# Substitutions in a minibinder for lymphocyte antigen 75

The target is the C-type lectin domain of human lymphocyte antigen 75.

Target sequence: NDASSDKMCPPDEGWKRHGETCYKIYEDEVPFGTNCNLTITSRFEQEYLNDLMKKYDKSLRKYFWTGLRDVDSCGEYNWATVGGRRRAVTFSNWNFLEPASPGGCVAMSTGKSVGKWEVKDCRSFKALSICKK

Starting binder: SREEELRRKAERLKREMDRLLKRFAENPKLRKDAKKALKIFNEPLERFRKSGSFKDFKFLIRQGKIVKKYVKSQ

The two are predicted to dock like this:
């Protein structure tokens, strides 16, 4: 961490730098819709997030929201972004037999399939969040 | 009619899913996976049977592909 890295990704605010991107874990477990709309666009990014989540969650029982959801309940999962635009999935990391349901929101586990994407109920399931900037 | 054609296709796909998953149900090590795979297909099938809609049919087809992909990986 040099002074330029701290300016970009302030560690005193909880940000961690990875390349040109900053990531922050929010510790509150919340329903979907209060998270930071995390996008995951490469295997490199997914692998970094796997490590970040494992270092944070030693219990290996927590989930972390992505920004992926199926708004129209048609089985098509897209990234939600600020401003409401949808972006198509270009890299995917679905667990076996996922997406299991239409109309859901997508979280990642730190457990037996670290970082694999699983559909959860957007309202009733609660998970931590990872934001990036 | 279009809906009748879709219903025939859905029922053919159901028979195919049952055949593909039969060996999983007979293997104790794979029985839990077989139950999950049948659920992710049968629930959308029932939804389509009630609605007859193309939207529900498309989702059913996607779920069939997911099950087939899983079966091939075993």
């Amino acid at each position: 961490n040099d002074a330029s890295s701290d300016k970009m990704c302030p560690p005193d605010e909880g940000w961690k730098r990875h390349g040109e991107t900053c990531y922050k874990i929010y510790e509150d477990e919340v329903p979907f819709g209060t998270n930071c709309n995390l996008t995951i666009t490469s295997r490199f990014e997914q692998e970094y997030l796997n490590d970040l989540m494992k270092k944070y969650d030693k219990s290996l029982r927590k989930y972390f929201w992505t920004g992926l959801r199926d708004v129209d309940s048609c089985g098509e999962y897209n990234w939600a972004t600020v401003g409401g635009r949808r972006r198509a999935v270009t890299f995917s990391n679905w667990n076996f037999l996922e997406p299991a349901s239409p109309g859901g929101c997508v979280a990642m586990s730190t457990g037996k399939s670290v970082g694999k994407w699983e559909v959860k109920d957007c309202r009733s399931f609660k998970a931590l969040s990872i934001c990036k900037k | 009619s279009r809906e009748e054609e879709l219903r025939r296709k859905a029922e053919r796909l159901k028979r195919e899913m049952d055949r593909l998953l039969k060996r999983f149900a007979e293997n104790p090590k794979l029985r839990k996976d077989a139950k999950k795979a049948l659920k992710i297909f049968n629930e959308p099938l029932e939804r389509f049977r009630k609605s007859g809609s193309f939207k529900d049919f498309k989702f059913l087809i996607r779920q069939g592909k997911i099950v087939k992909k899983y079966v091939k990986s075993q």

All structures and effects on binding here are a computational model's plausible guesses, not measurements.

## A37→Y and F59→Y

Binder A37, in helix 2, rests against target L97, while F59, in helix 3, meets target G75, S101 and P102. What happens if both become tyrosine?

Prediction: The mutant scores below the starting binder, which remains the working design. The model cannot place it reliably on the target. Added bulk at 37 or a hydroxyl at 59 may disturb the fit.

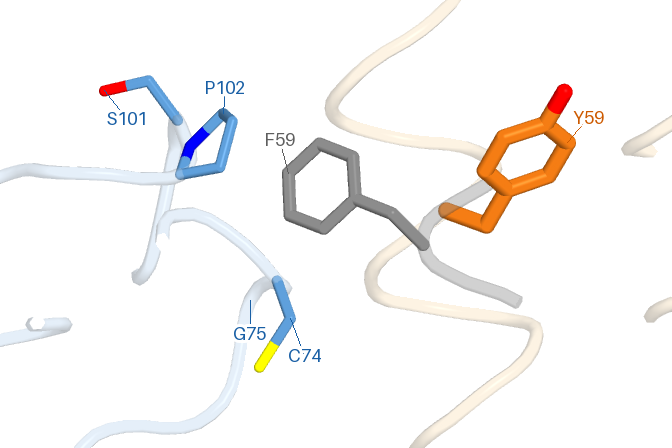
F59→Y beside target C74, G75, S101 and P102, with the old side chain gray, the new one orange and target residues blue. These views use one predicted model apiece and draw its polar contacts as dashes; the text follows the consensus of the predictions, so the two can differ.

## K58→L and Q63→W

In binder helix 3, K58 has no lasting target contact, and Q63 hydrogen-bonds to the backbone of target P99. How do leucine and tryptophan fare?

Prediction: Predicted binding is greatly improved, and this mutant becomes the working design. L58 meets target C74, and W63 lies against target L97, P99 and A100. Binder F59 also gains target C74, while binder D33 replaces K36, A37 and I40 against target L97. The new side chains probably help by covering nonpolar parts of the target's loops.

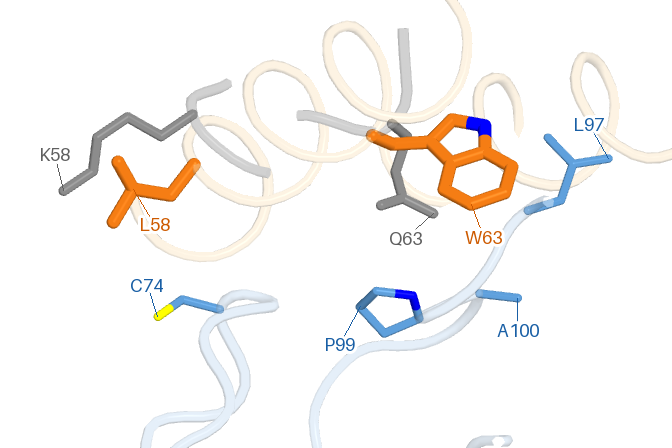
Q63→W and K58→L with target C74, L97, P99 and A100.

## D33→L and I66→Y

Binder D33, in helix 2, touches target L97, and I66, in helix 3, touches target L97, E98 and P99. What do leucine and tyrosine do here?

Prediction: The modelled interaction gets much weaker, and neither substitution is kept. No dependable bound arrangement emerges. Tyrosine may fit poorly in the space isoleucine fills, though the leucine could also contribute.

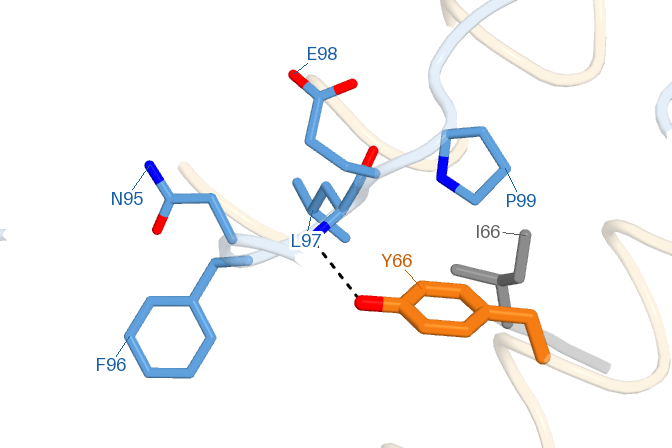
I66→Y beside the target stretch from N95 to P99.

## R8→K and N42→D

Neither binder R8, in helix 1, nor N42, in helix 2, steadily touches the target. Do lysine and aspartate make a difference?

Prediction: Predicted binding is essentially unchanged, so the working design stays. The new residues also form no regular contacts, which probably explains why the added negative charge matters little.

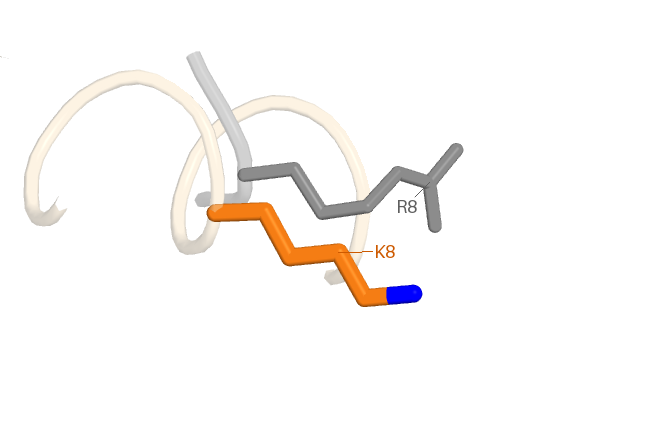
R8→K, with no target residue near enough to draw.

## R62→E

Binder R62, in helix 3, hydrogen-bonds to the backbone of target C74, lies against G75 and E76, and forms a salt bridge with E76. What follows from reversing its charge?

Prediction: The predicted effect is strongly negative, and R62 stays. The mutant has no reliable position on the target. Glutamate's side chain cannot donate that hydrogen bond and would likely repel target E76.

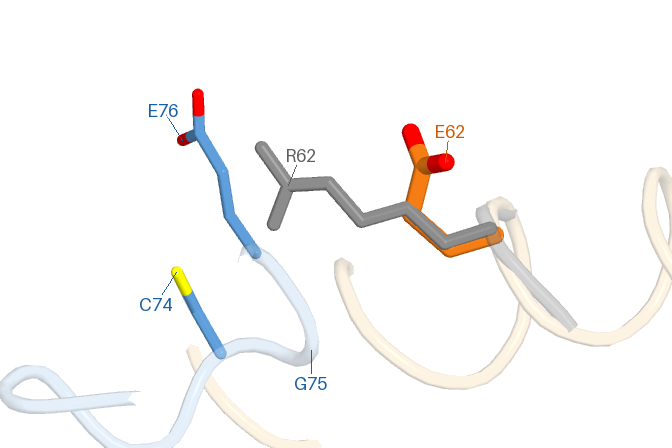
R62→E with target C74, G75 and E76.

## L13→E and K32→P

Binder L13, in helix 1, and K32, in helix 2, have no consistent target partners. What if they become glutamate and proline?

Prediction: This mutant scores far below the working design and is dropped. Its placement is uncertain, and direct contacts do not explain the loss. The binder's fold may suffer, since proline disrupts helices and glutamate is a poor replacement for leucine in nonpolar packing.

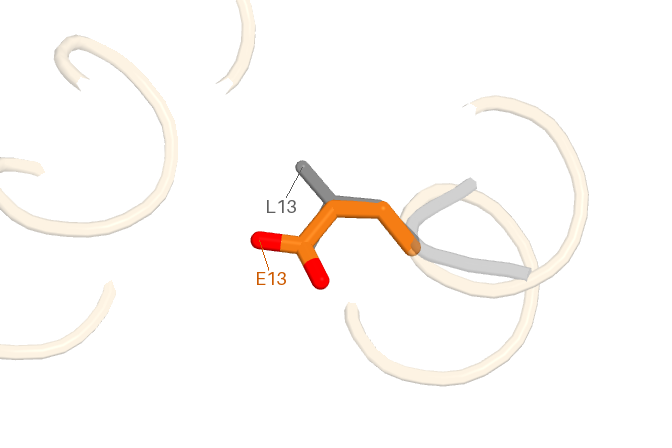
L13→E, with the old binder overlaid on the new pose and no target residue within drawing range.

## K55→Y and I66→F

In binder helix 3, K55 grazes target D72, S73 and C74, while I66 sits against target L97, E98 and P99. How do aromatic rings suit these sites?

Prediction: The pair is predicted to diminish binding sharply and is discarded. The model finds no convincing complex. A ring at 66 again accompanies a loss, suggesting a shape mismatch, although neither ring was introduced alone.

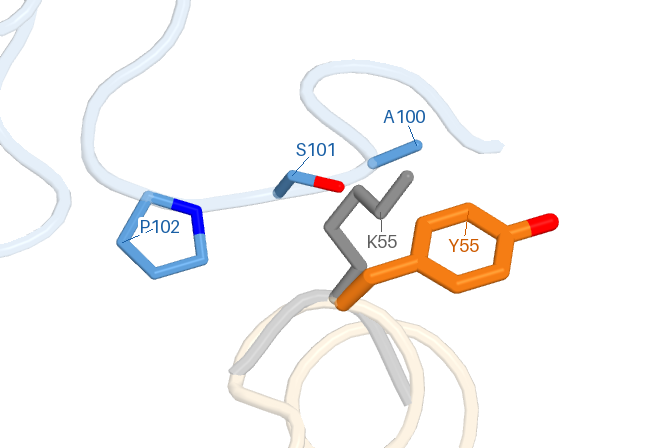
K55→Y near target A100, S101 and P102, with the old binder overlaid on the new pose.

## F59→W and R62→Y

Binder F59 covers target C74, G75, A100, S101 and P102. One helical turn away, R62 bonds to the target's C74 backbone and E76 side chain. What comes of tryptophan and tyrosine?

Prediction: Predicted binding is greatly reduced, and the working design stands. The new contacts cannot be trusted. Tyrosine cannot form arginine's salt bridge, and tryptophan may be too large for the spot where the target's loops meet.

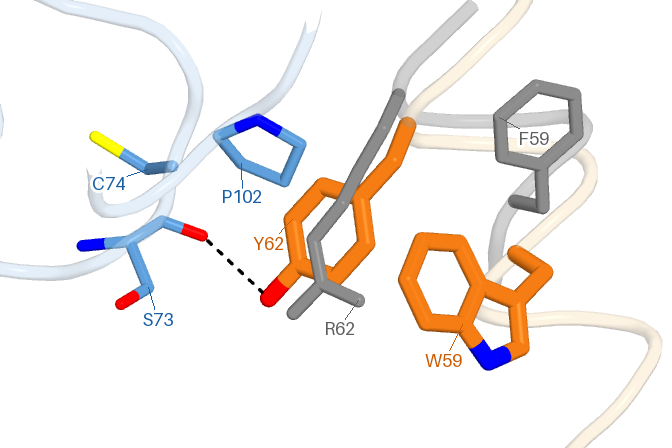
R62→Y and F59→W near target S73, C74 and P102, with the old binder superimposed on the new pose.

## W63→Q

Binder W63 lies across target L97, P99 and A100. What happens if it returns to glutamine while L58 stays?

Prediction: The modelled interaction gets far weaker, so W63 is retained. Without it, the model cannot settle on a placement. This single substitution shows that tryptophan matters in the working design, probably because its broad ring covers nonpolar surface that glutamine cannot.

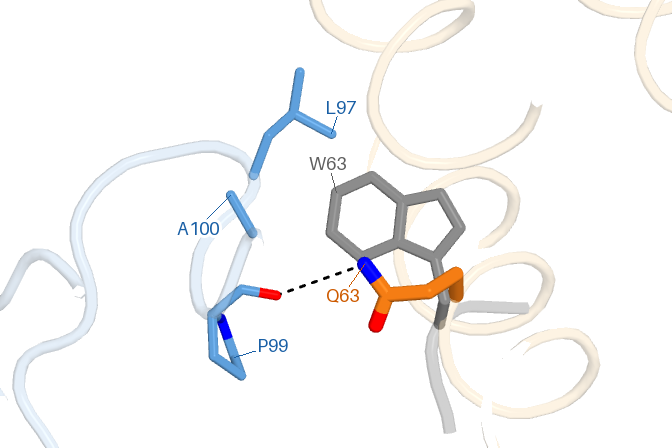
W63→Q with target L97, P99 and A100.

## D33→N and P44→S

In binder helix 2, D33 touches target L97, and P44 has no regular target contact. How do asparagine and serine compare?

Prediction: The pair is predicted to boost binding greatly and enters the working design. N33 still touches target L97, and S44 gains no partner. Elsewhere, binder R47 reaches target P102, and binder F59 forms a backbone-to-backbone hydrogen bond with target C74. Removing a charge beside leucine may help, as may freeing the helix of proline, but their shares cannot be separated.

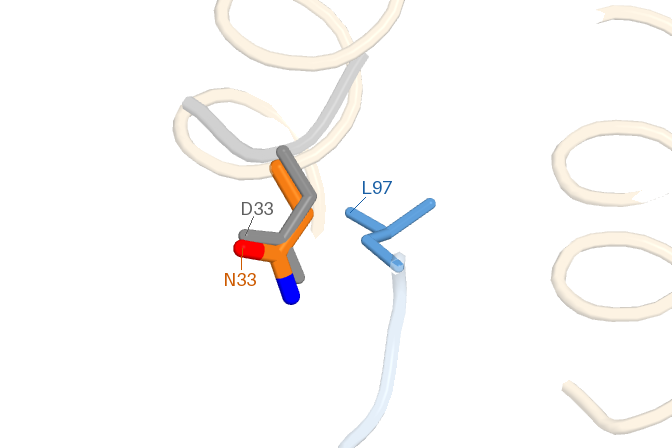
D33→N beside target L97.

## I66→N

Binder I66 now rests on target L97 and P99. What does polar asparagine do in its place?

Prediction: The predicted effect is negative, and I66 stays. N66 hydrogen-bonds to the backbone of target E98, while binder K36 and A37 regain target L97. The new bond apparently does not repay the loss of isoleucine's nonpolar packing.

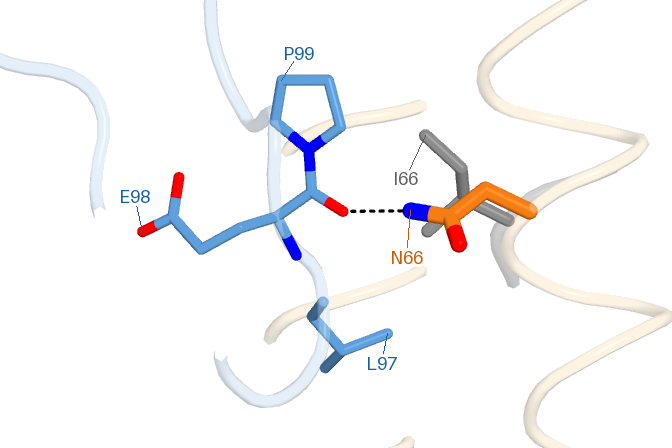
I66→N with target L97, E98 and P99.

## S51→T

Binder S51, in helix 2, makes no persistent contact with the target. Does threonine's extra methyl group matter?

Prediction: The mutant scores about level with the working design and is not adopted. T51 finds no target partner either, so the methyl group presumably adds nothing to the interface.

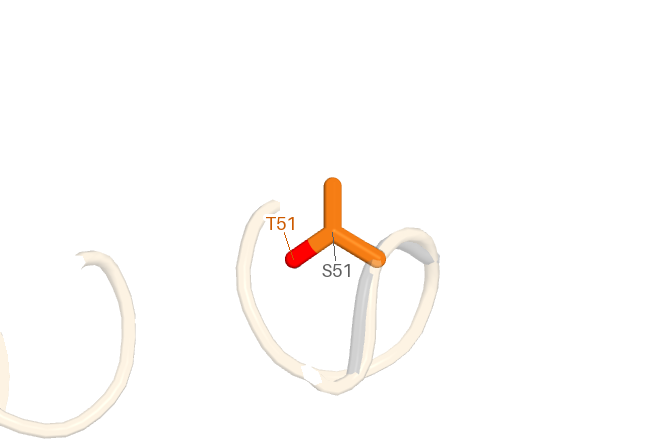
S51→T, with no target residue close enough to show.

## F59→K and I66→L

Binder F59 bonds to target C74 through its backbone and covers target C74, G75 and A100 to P102. Binder I66 meets target L97 and P99. What if they become lysine and leucine?

Prediction: Predicted binding is severely reduced, and both substitutions are rejected. No trustworthy complex appears. Replacing a well-packed ring with a flexible, charged chain is the likelier cause, though leucine's different branching may also count.

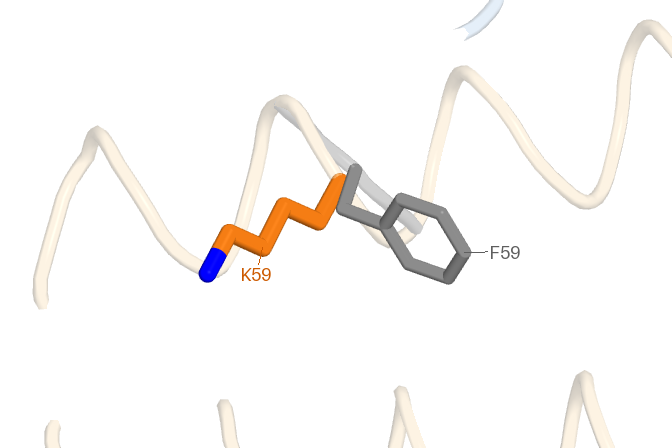
F59→K, with the old binder overlaid on the new pose and no target residue near enough to draw.

## L30→N

Binder L30, in helix 2, does not steadily engage the target. How does asparagine fare there?

Prediction: The mutant scores slightly above the working design and replaces it. N30 has no lasting target contact either, so the contacts leave this small gain unexplained.

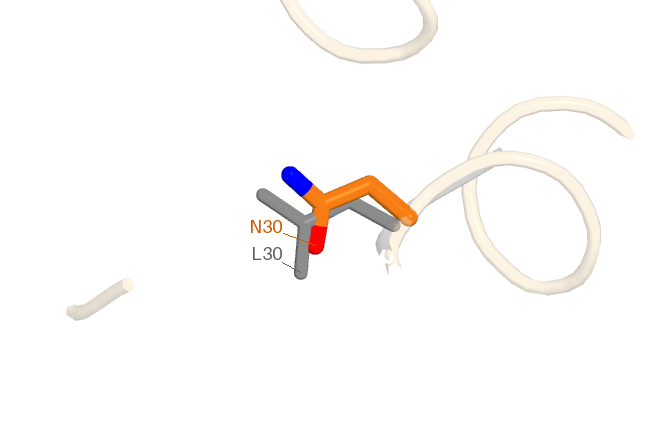
L30→N, with no target residue within drawing range.

## N33→L and K55→N

Binder N33 sits against target L97, while K55 only brushes target D72, S73 and C74. What is the effect of leucine at 33 and asparagine at 55?

Prediction: The predicted effect is roughly neutral, and neither is carried forward. L33 only skims target L97, whereas N55 hydrogen-bonds to the backbone of target D72 and rests on C74. A loss at one site may cancel a gain at the other.

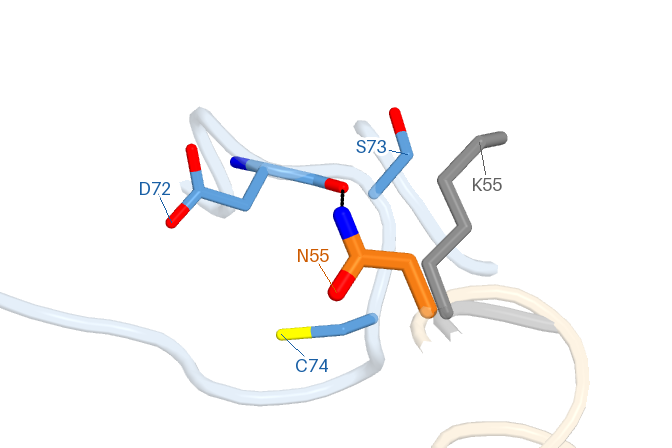
K55→N with target D72, S73 and C74.

## Q74→F

The binder's terminal residue, Q74, lies in a loop and lightly touches target F96. What does phenylalanine do here?

Prediction: The modelled interaction stays about as strong, and Q74 is kept. Binder F74 makes no stable target contact, perhaps because the chain end is too mobile to hold the rings together.

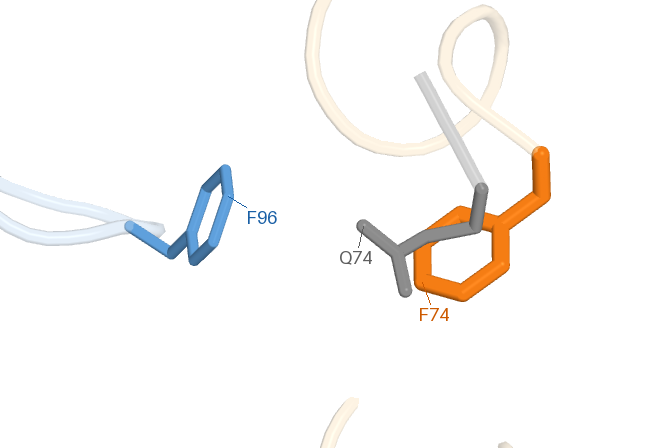
Binder Q74→F near target F96.

## I40→M and F59→Y

Binder I40, in helix 2, touches target A100, and F59 spans target C74, G75 and A100 to P102. How do methionine and tyrosine perform?

Prediction: The mutant scores far below the working design and is set aside. Its bound position is unresolved. Both mutants carrying Y59 lose ground, hinting that the site tolerates a hydroxyl poorly, but each includes another substitution.

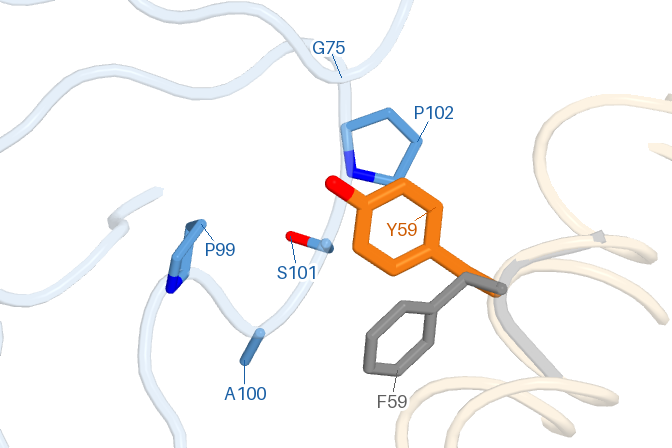
F59→Y near target G75 and P99 to P102, with the old binder superimposed on the new pose.

## F59→H and V67→W

In binder helix 3, F59 bridges the target loops carrying C74 and P102, while V67 just grazes target L97. What happens with histidine and tryptophan?

Prediction: These substitutions are predicted to diminish binding greatly, and neither is kept. The model offers no reliable placement. Histidine may be too small and polar to replace phenylalanine, and tryptophan may crowd its neighbors.

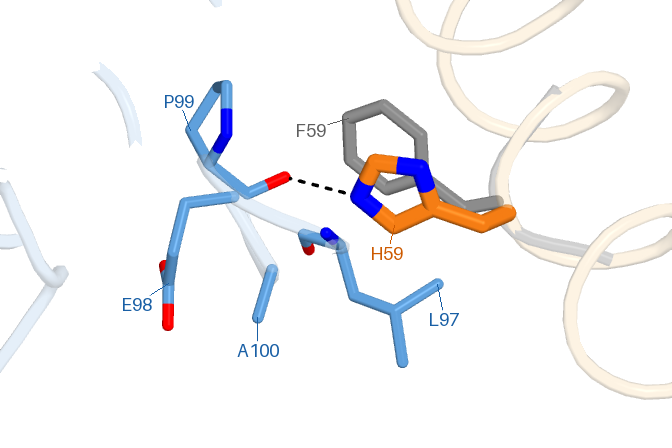
F59→H near target L97, E98, P99 and A100, with the old binder overlaid on the new pose.

## N33→L

Binder N33 touches target L97. What does leucine do here when binder K55 is left alone?

Prediction: Predicted binding is reduced, so N33 stays. L33 still meets target L97, but binder F59 loses its packing against target C74, suggesting a shift in how the binder sits. Since the same substitution is neutral alongside K55→N, that asparagine probably compensates for it.

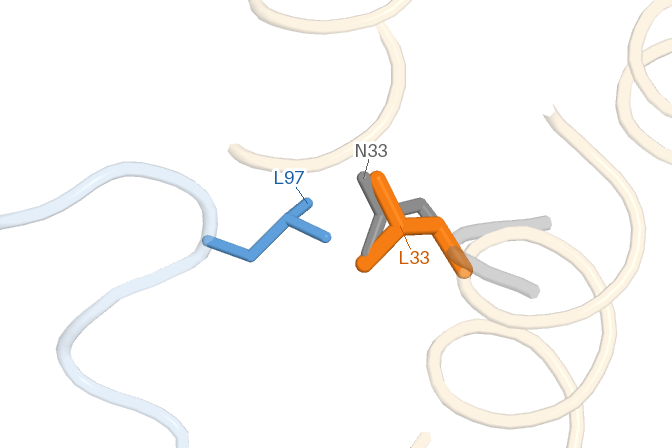
N33→L beside target L97.

## The final design and what the target favors

The best design carries L30→N, D33→N, P44→S, K58→L and Q63→W. It scores far above the starting binder, and its interface is predicted with confidence.

Final binder: SREEELRRKAERLKREMDRLLKRFAENPKNRKNAKKALKIFNESLERFRKSGSFKDFLFLIRWGKIVKKYVKSQ

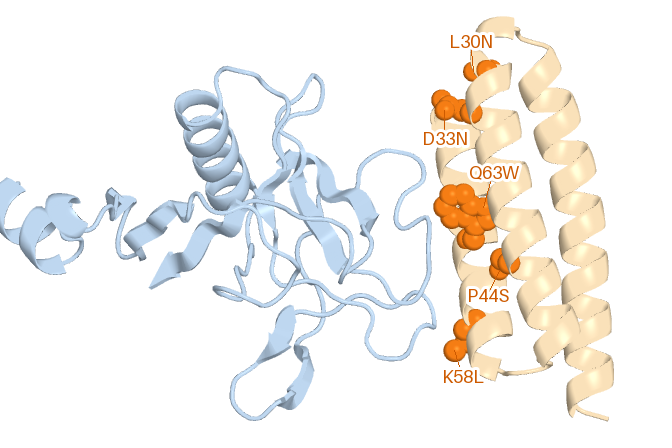
The final complex, with the target pale blue, the binder pale orange and side chains that differ from the start as orange spheres.

The predictions favor a binder that lays a largely nonpolar face of helix 3 across the target loops D72 to E76 and F96 to P102. On that face they favor phenylalanine at 59 to bridge the loops, arginine at 62 to bond with the target's C74 backbone and E76, and tryptophan at 63 and isoleucine at 66 to cover target L97 and P99.

Binder L58 extends this face to target C74, and Y70 to target F96 and L97. From helix 2, binder I40 and R47 reach target A100 and P102, though the separate worth of these flanking residues is untested. The preferred helix 2 has neutral, polar asparagine at 33 together with serine at 44.

The predictions argue against a negative charge at binder position 62, polar amides at 63 or 66, and leucine alone at 33. With less certainty, because the substitutions come in pairs, they also disfavor replacing F59, putting an aromatic ring at 66, and risking the fold with proline in a helix or a charge in place of L13.